# A nanobody against a DUF2255 domain-containing protein

The target, a DUF2255 domain-containing protein from Actinomycetes: MSTWTDAELTTVDAVDELYVASVRPDGTMTRPVTIWAVRVDDRVYLRSVHGRGANWFKATRASGLGHVSIGGVERDVIFTEITDDAEQAQISQAYQAKYGRYAKSIVDSTRTPDALAATLLAIPR

The starting nanobody: QVQLQESGGGLVQAGGSLRLSCAASGTILSSDVMGWYRQAPGKEREFVATIEGDTPAGYADSVKGRFTISRDNAKNTVYLQMNSLKPEDTAVYYCAVFKDNTTRPRGLYVYWGQGTQVTVSS

Folding the sequences together gives this model.
């Protein structure tokens, strides 16, 4: 089982945009989509601000496998859904801390019920 | 080069349990990801659970706390323990192995089993 290195976690803190791709059932990769990502301790999280219906989020549910690219960091990952309320609160705080310089309505979109329902932990493999 | 055979499906009443098994022929490495997937009639195949090595790596939200994936490396077999079954769990359940592929950019070789039917009556 792989973990995120300290250098990779620092990059997640410093770089706004993560590119996410998913493994399709036939083994091919989807085209990368630009999203926001946050770190809490040694964990990296992704949320779909457009909820579970977003194409990139649905793609993560097809195989549960994918790839992330952020600031020169490239990692194959496994996606798992997060539902624990305390963990969700930490994730929401991390979005505010990392992206709080953006307009309030934009940052607030990361903590709606729809966004919480579409929250993934990215586990490096 | 890898063949997968699922077993353990059947008809069960809601609230019941089933244990699915998937035996693999061929070489499966600890770095290869194995998983369970399901397809209900008229729906797309969906992710259920994955395991890397002997450590469960992910579950679909709809099955968390009810299903457990495990792997017996000596038998080259992956299992899905399905508890507290609901009618919504009715589907054909497929086993898959995702192997690294040096000939595809960031793709994987995928091997699928033939599926085993699980039917949960209300």
């Amino acid at each position: 089982m792989s973990t995120w290195t300290d250098a990779e976690l620092t990059t997640v803190d410093a770089v706004d945009e993560l590119y996410v791709a998913s493994v399709r059932p036939d083994g091919t990769m989807t085209r990368p989509v630009t999203i926001w990502a946050v770190r809490v301790d040694d964990r990296v999280y992704l949320r779909s601000v457009h909820g579970r219906g977003a194409n990139w989020f649905k793609a993560t549910r097809a195989s549960g496998l994918g790839h992330v690219s952020i600031g020169g960091v490239e990692r194959d990952v496994i996606f798992t859904e997060i539902t624990d309320d305390a963990e969700q609160a930490q994730i929401s705080q991390a979005y505010q801390a990392k992206y709080g310089r953006y307009a309030k309505s934009i940052v607030d979109s990361t903590r709606t019920p729809d966004a919480l329902a579409a929250t993934l932990l990215a586990i490096p493999r | 080069q890898v063949q997968l055979q699922e077993s353990g499906g059947g008809l069960v009443q809601a609230g019941g349990s089933l244990r699915l098994s998937c035996a693999a022929s061929g070489t499966i490495l600890s770095s290869d990801v194995m998983g369970w997937y399901r397809q209900a009639p008229g729906k797309e195949r969906e992710f259920v659970a994955t395991i890397e090595g002997d450590t469960p790596a992910g579950y679909a939200d709809s099955v968390k706390g009810r299903f457990t994936i495990s792997r017996d490396n000596a038998k080259n077999t992956v299992y899905l323990q399905m508890n507290s079954l609901k009618p919504e769990d009715t589907a054909v359940y497929y086993c898959a192995v995702f192997k690294d592929n040096t000939t595809r950019p960031r793709g994987l070789y995928v091997y699928w089993g033939q599926g085993t039917q699980v039917t949960v009556s209300s």

The site on the target combines a loop running from R24 to M29, a helix end and turn at R61 to G64, and strands bearing V23, L65, D76 and I78 to E81. Both ends of the target chain lie alongside, including the terminal R125. Residues are numbered sequentially along each chain, not by an antibody scheme.

All structures and effects described here come from computation, not experiment. Each trial mutates the reference, the best design so far, and is compared with it.

## CDR3 and CDR2 around the target's C terminus

Trial 1 makes L108I in CDR3, where the leucine rests against target V23 and shares a main-chain hydrogen bond with target G27. The predicted verdict on L108I is greatly reduced binding. No reliable bound arrangement emerges, so the cause is uncertain, though branching next to the backbone may suit this position poorly.

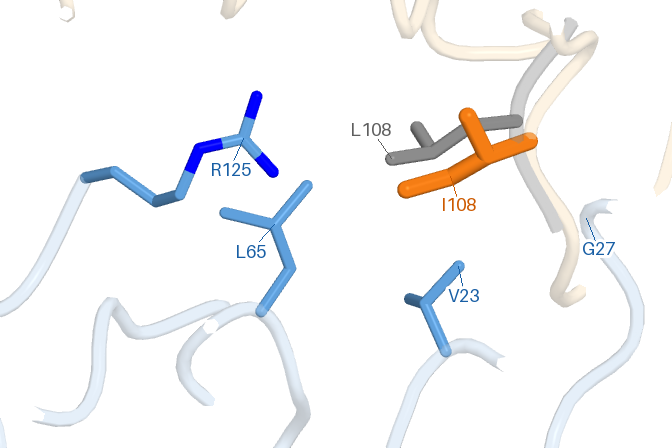
L108I near target V23, G27, L65 and R125, with the old side chain in gray, the new one in orange and target residues in blue. Here and below, any dashes link polar atoms that lie close in one sampled model; the text goes by what most predictions agree on, which may be fewer bonds.

Trial 2 makes P56L in CDR2, replacing a proline that has no consistent contact with the target. The computed effect is favorable for binding, and the variant becomes the reference. L56 meets target S2, I78, I123 and R125, while binder T55 and A57 lose their respective contacts with target M1 and I78. Leucine probably offers better nonpolar reach, and removing the proline may let the loop resettle.

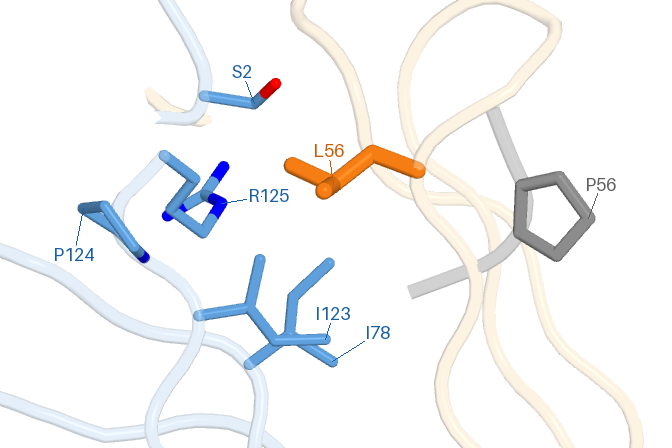
P56L near target S2, I78, I123 and R125, with the old binder laid onto the new pose.

Trial 3 pairs E52W in CDR2 with F98I in CDR3. E52 forms a salt bridge with target R125, and F98 lies against target V23, S63 and L65. According to the structural model, the pair sharply decreases binding. The variant cannot be placed with confidence, and neither mutation can be blamed individually.

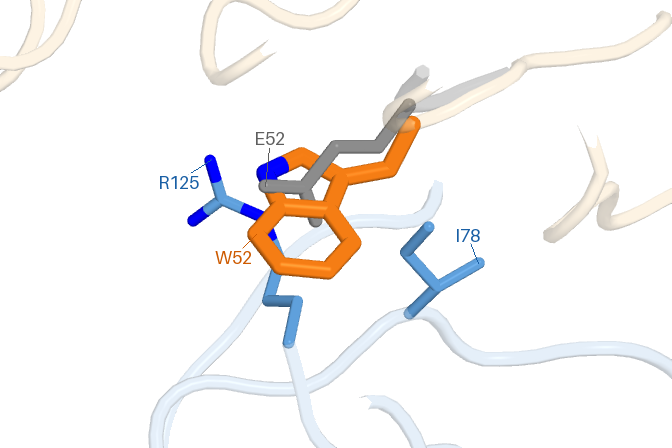
E52W near target I78 and R125, with the variant laid onto the earlier pose.

Trial 4 makes L108Y, at the leucine that touches target V23 and bonds to the backbone of target G27. The modelled interaction gains strength over the reference, and the mutation is carried forward. Y108 keeps those contacts, presses on target G27 and hydrogen-bonds to target R125, while binder R106 gains a salt bridge with target D76. The ring seems to cover the nonpolar surface while delivering a hydroxyl to a polar partner.

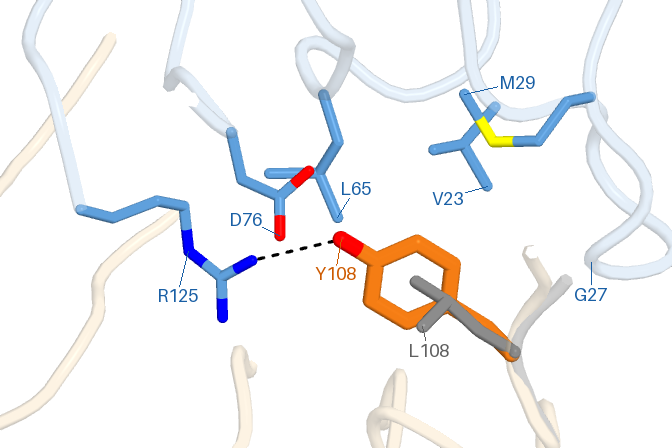
L108Y among target V23, G27, D76 and R125.

## CDR2 beside the target's N terminus and strands

Trial 5 makes L56W, at a leucine whose steady partner in the current reference is target S2. The verdict on L56W is reduced predicted binding. Tryptophan touches target M1 as well as S2, but a chain end is often mobile and may offer little in return for accommodating so bulky a ring.

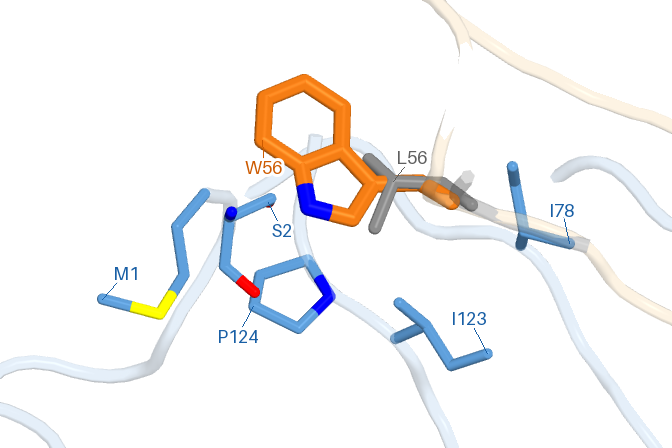
L56W beside target M1, S2, I78 and I123.

Trial 6 combines G58E with the CDR3 mutation D100Q. G58 only grazes target I78, F79 and T80, while D100 forms a salt bridge with target R125 and sits near the like-charged target D76. The predicted effect is strongly unfavorable for binding. E58 contacts target I78 and I123 and hydrogen-bonds to target T80, and Q100 bonds to target D76. However, the salt bridge disappears, binder S31 loses its bond to target R125, and binder F47 no longer packs against target R61 and G64. Either the lost charge pair or a shift forced by the larger residue at 58 could be responsible.

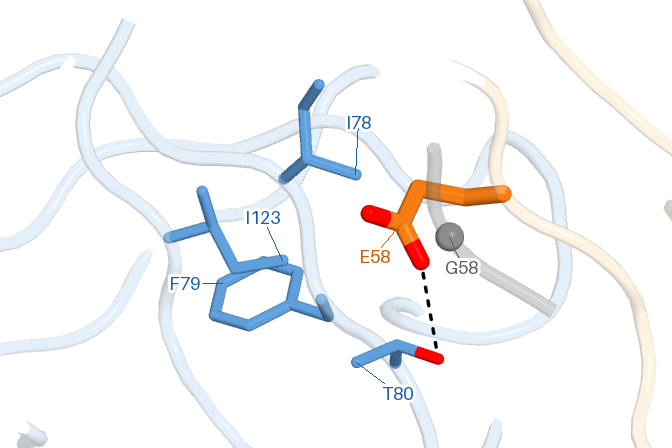
G58E against target I78, F79, T80 and I123.

## CDR3 over target V23 and L65

Trial 7 joins F98Y to Y108D. F98 covers target V23, S63 and L65, and Y108 engages target V23, G27 and R125. According to the model, these mutations greatly decrease binding. No dependable complex is found, perhaps because both bring more polar groups toward a nonpolar patch.

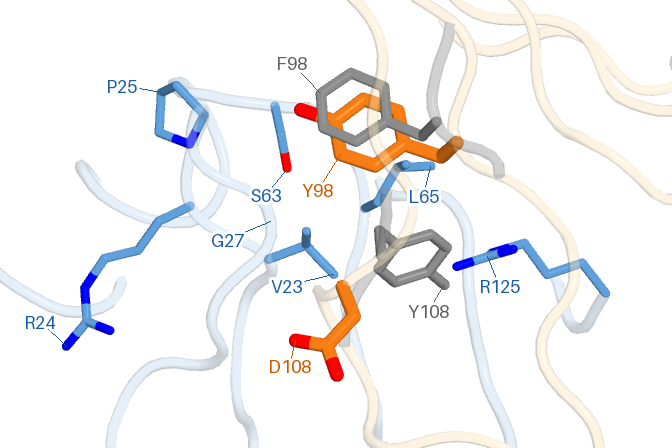
Y108D and F98Y with target V23, G27, S63, L65 and R125.

Trial 8 combines R106W with Y108S. R106 lies along target M29 and H67 and pairs with target D76, while Y108 spans target V23, G27 and R125. The predicted interaction loses much strength against the reference. W106 retains only target M29, and S108 only the main-chain bond to target G27. The lost packing and polar contacts probably explain the decline, though each mutation's share is unknown.

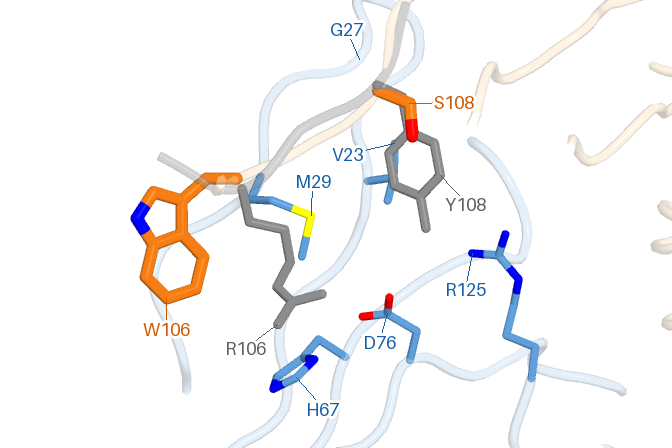
Y108S and R106W with target V23, G27, M29, H67, D76 and R125.

Trial 9 makes F98Q, replacing the ring that sits on target V23, S63 and L65. The computed verdict is severely reduced binding. The model settles on no trustworthy pose, and a flexible polar amide is presumably a poor substitute for a phenyl ring against valine and leucine.

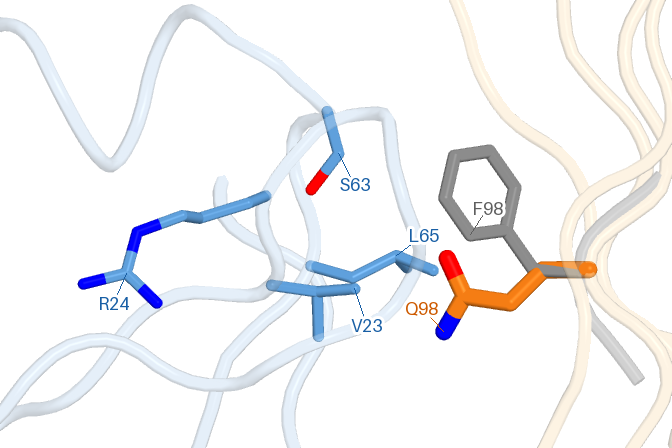
F98Q near target V23, S63 and L65, with the variant laid onto the earlier pose.

Trial 10 makes F98Y alone, adding a hydroxyl to the same ring over target V23, S63 and L65. The modelled effect is unfavorable for binding. Y98 keeps the same partners, so the contacts do not explain the loss, although burying the hydroxyl may carry a cost. The decline is milder than in trial 7, which suggests that Y108D contributes there.

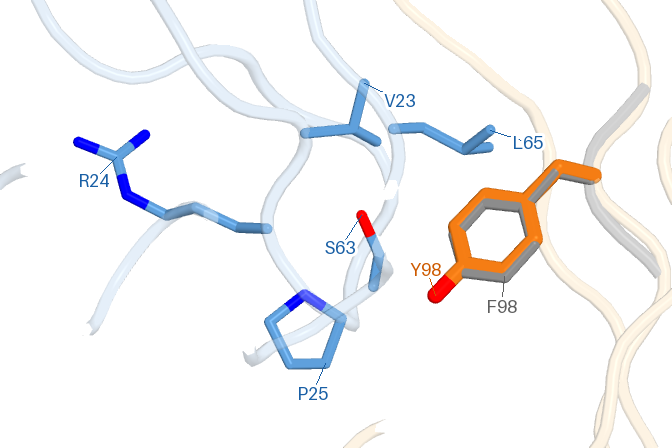
F98Y beside target V23, P25, S63 and L65.

Trial 11 makes Y108H, where tyrosine lies on target V23 and G27 and bonds to target R125. According to the structural model, Y108H decreases binding. Histidine preserves the contact with target V23 and the main-chain bond, but loses the packing on target G27 and the bond to target R125. Its smaller ring probably cannot span the site.

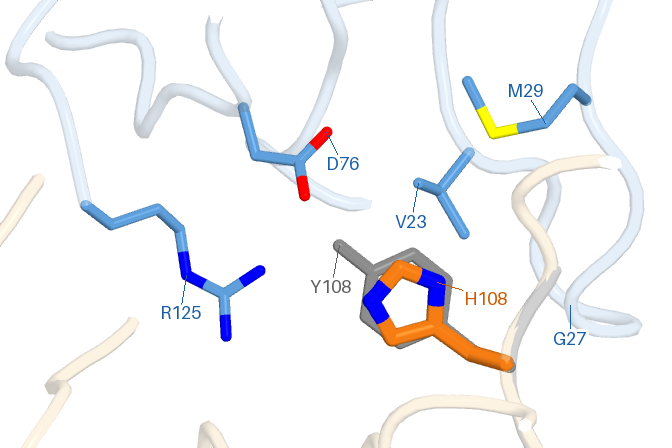
Y108H near target V23, G27 and R125.

Trial 12 combines V33Y in CDR1 with Y108H. V33 touches target L65, and Y108 meets target V23, G27 and R125. The computed interaction is far weaker than that of the reference. H108 behaves as before, while Y33 contacts target L65, I78 and R125 and hydrogen-bonds to that arginine. Since Y108H alone costs less, V33Y appears harmful in this setting despite its added contacts, possibly through crowding.

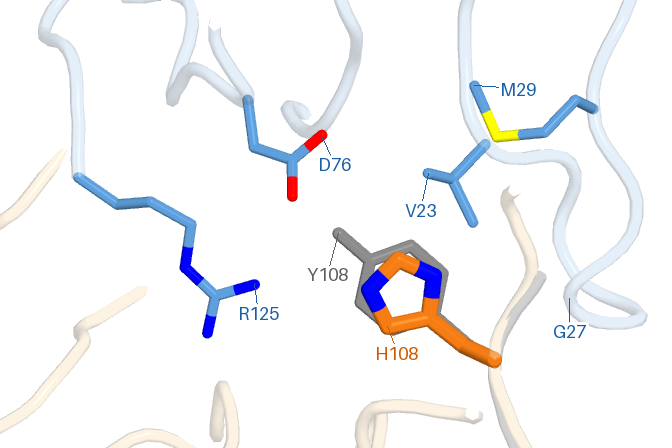
Y108H in trial 12, with target V23, G27, D76 and R125.

## The flanks along target T80 and the P25 loop

Trial 13 makes Y59H in CDR2, where the tyrosine's main chain hydrogen-bonds to target T80 and to the backbone of target E81. The predicted verdict is reduced binding. H59 keeps only the bond to target T80, so the tyrosine side chain may act indirectly, by holding its own backbone in position.

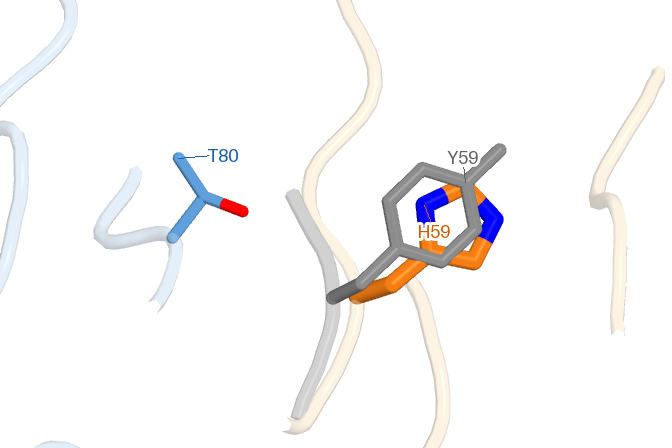
Y59H beside target T80.

Trial 14 pairs L56A with Y108F. L56 touches target S2, and Y108 rests on target V23 and G27 while bonding to target R125. The expected effect is unfavorable for binding. A56 merely brushes target S2, I78 and I123. F108 contacts target V23 and R125 and keeps the main-chain bond, but has no hydroxyl to offer the arginine. Either loss could matter.

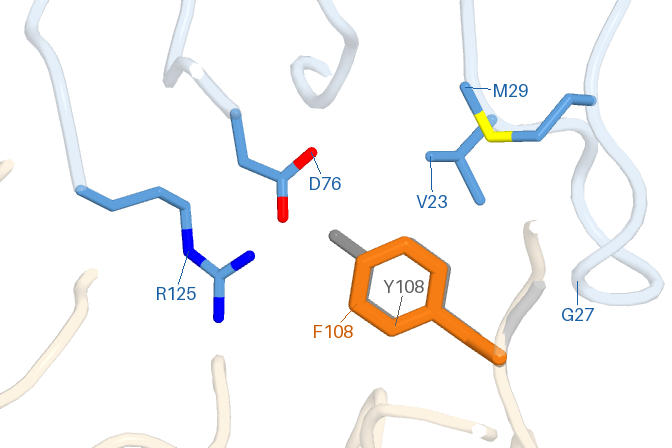
Y108F near target V23, G27 and R125.

Trial 15 makes V110F in CDR3, at a valine in only faint contact with target P25, D26 and G27. According to the model, V110F greatly decreases binding. No convincing pose remains to inspect, but there may be too little room beside the target loop for a ring.

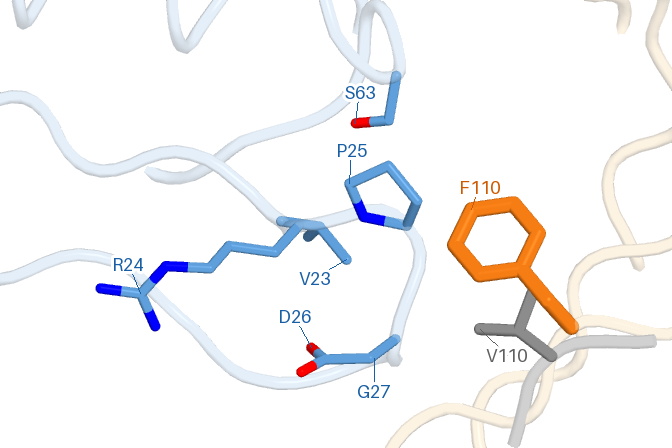
V110F beside target P25, D26 and G27.

## CDR2 and CDR3 around the central patch

Trial 16 combines E52V with G107L. E52 lies against target R125 in a salt bridge, and G107 skims target G27 and M29. The predicted interaction gains strength over the reference, and both mutations are kept. V52 scarcely reaches target I78 and R125, L107 settles on target T28, and binder Y108 now also packs against target R125. Binder S31 loses its bond to that arginine, and binder R106 its salt bridge with target D76. New packing may outweigh the lost polar contacts, but neither mutation can be credited alone.

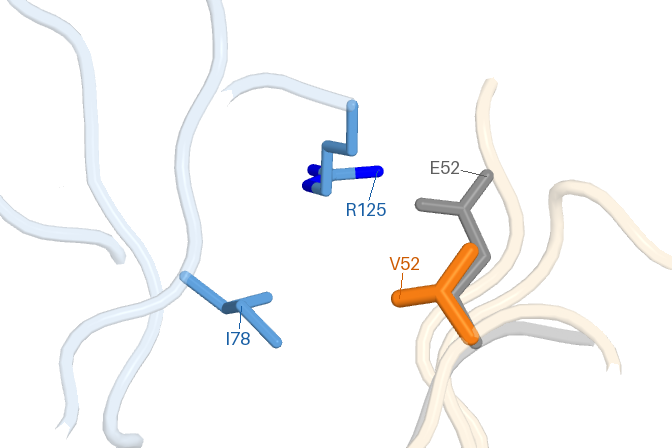
E52V near target I78 and R125.

Trial 17 makes L56I and A57P. L56 contacts target S2, while A57 lightly touches target I78, T80 and I123. The computed verdict is much reduced binding. I56 exchanges target S2 for target I78 and I123, and P57 remains in marginal contact. The contacts explain little, though a β-branched residue followed by proline may constrain the loop unfavorably.

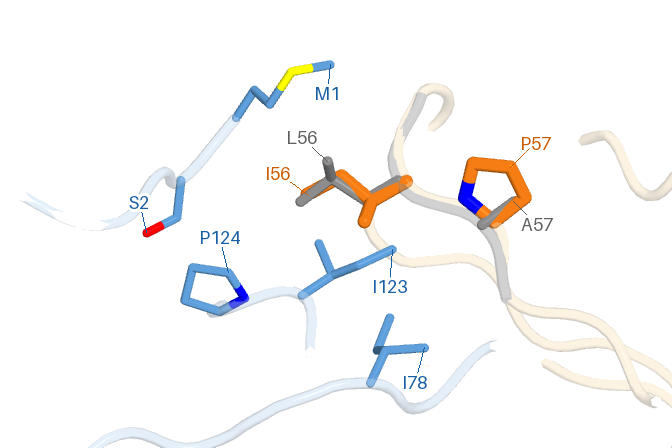
L56I and A57P with target S2, I78 and I123.

Trial 18 makes K99R in CDR3, at a lysine with no lasting target contact. The predicted effect is about neutral for binding, and the reference stands. Arginine likewise finds no partner, as fits a charge-preserving change outside the contact surface.

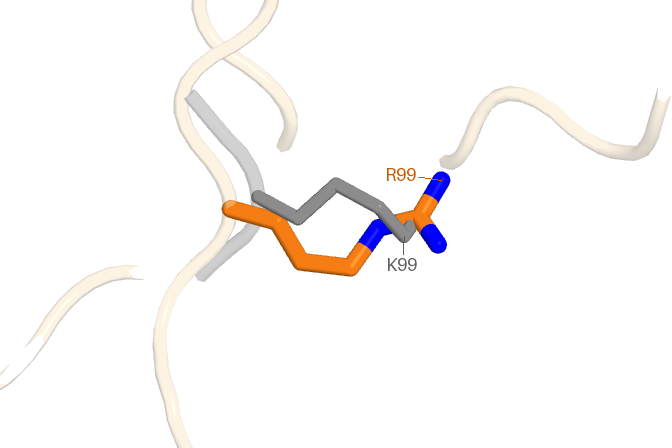
K99R, with no target residue close enough to be drawn.

## The interface as a whole

The best design comes from trial 16 and carries E52V, P56L, G107L and L108Y. It is predicted to bind far better than the starting nanobody, with a confidently modelled interface.

Its sequence: QVQLQESGGGLVQAGGSLRLSCAASGTILSSDVMGWYRQAPGKEREFVATIVGDTLAGYADSVKGRFTISRDNAKNTVYLQMNSLKPEDTAVYYCAVFKDNTTRPRLYYVYWGQGTQVTVSS

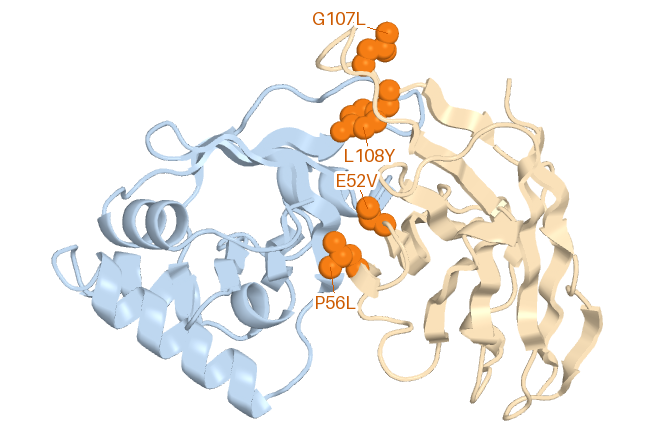
The final complex, with the target in pale blue, the binder in pale orange and the side chains that differ from the start as orange spheres.

The predictions favor aromatic cover of the target's V23 and L65 patch. Binder position 98 does best with phenylalanine, and 108 with a tyrosine that reaches target R125 while its backbone bonds to target G27. Around them, the preferred binder residues are leucine at 56, tyrosine at 59, and V52 with L107 as a pair. The binder's framework supplies hydrogen bonds that no trial tests directly: Y37 to target S63, F47 to target R61, D61 and K64 to target E81, and W112 to target P25.

On the binder, the predictions disfavor polar groups at 98, isoleucine or histidine at 108, histidine at 59, tryptophan at 56 and phenylalanine at 110. Combined mutations also cast doubt on a large ring at 33 and on small polar residues at 108. This target appears to reward side chains that fit its nonpolar surface and preserve the backbone hydrogen bonds, more than those that simply add contacts.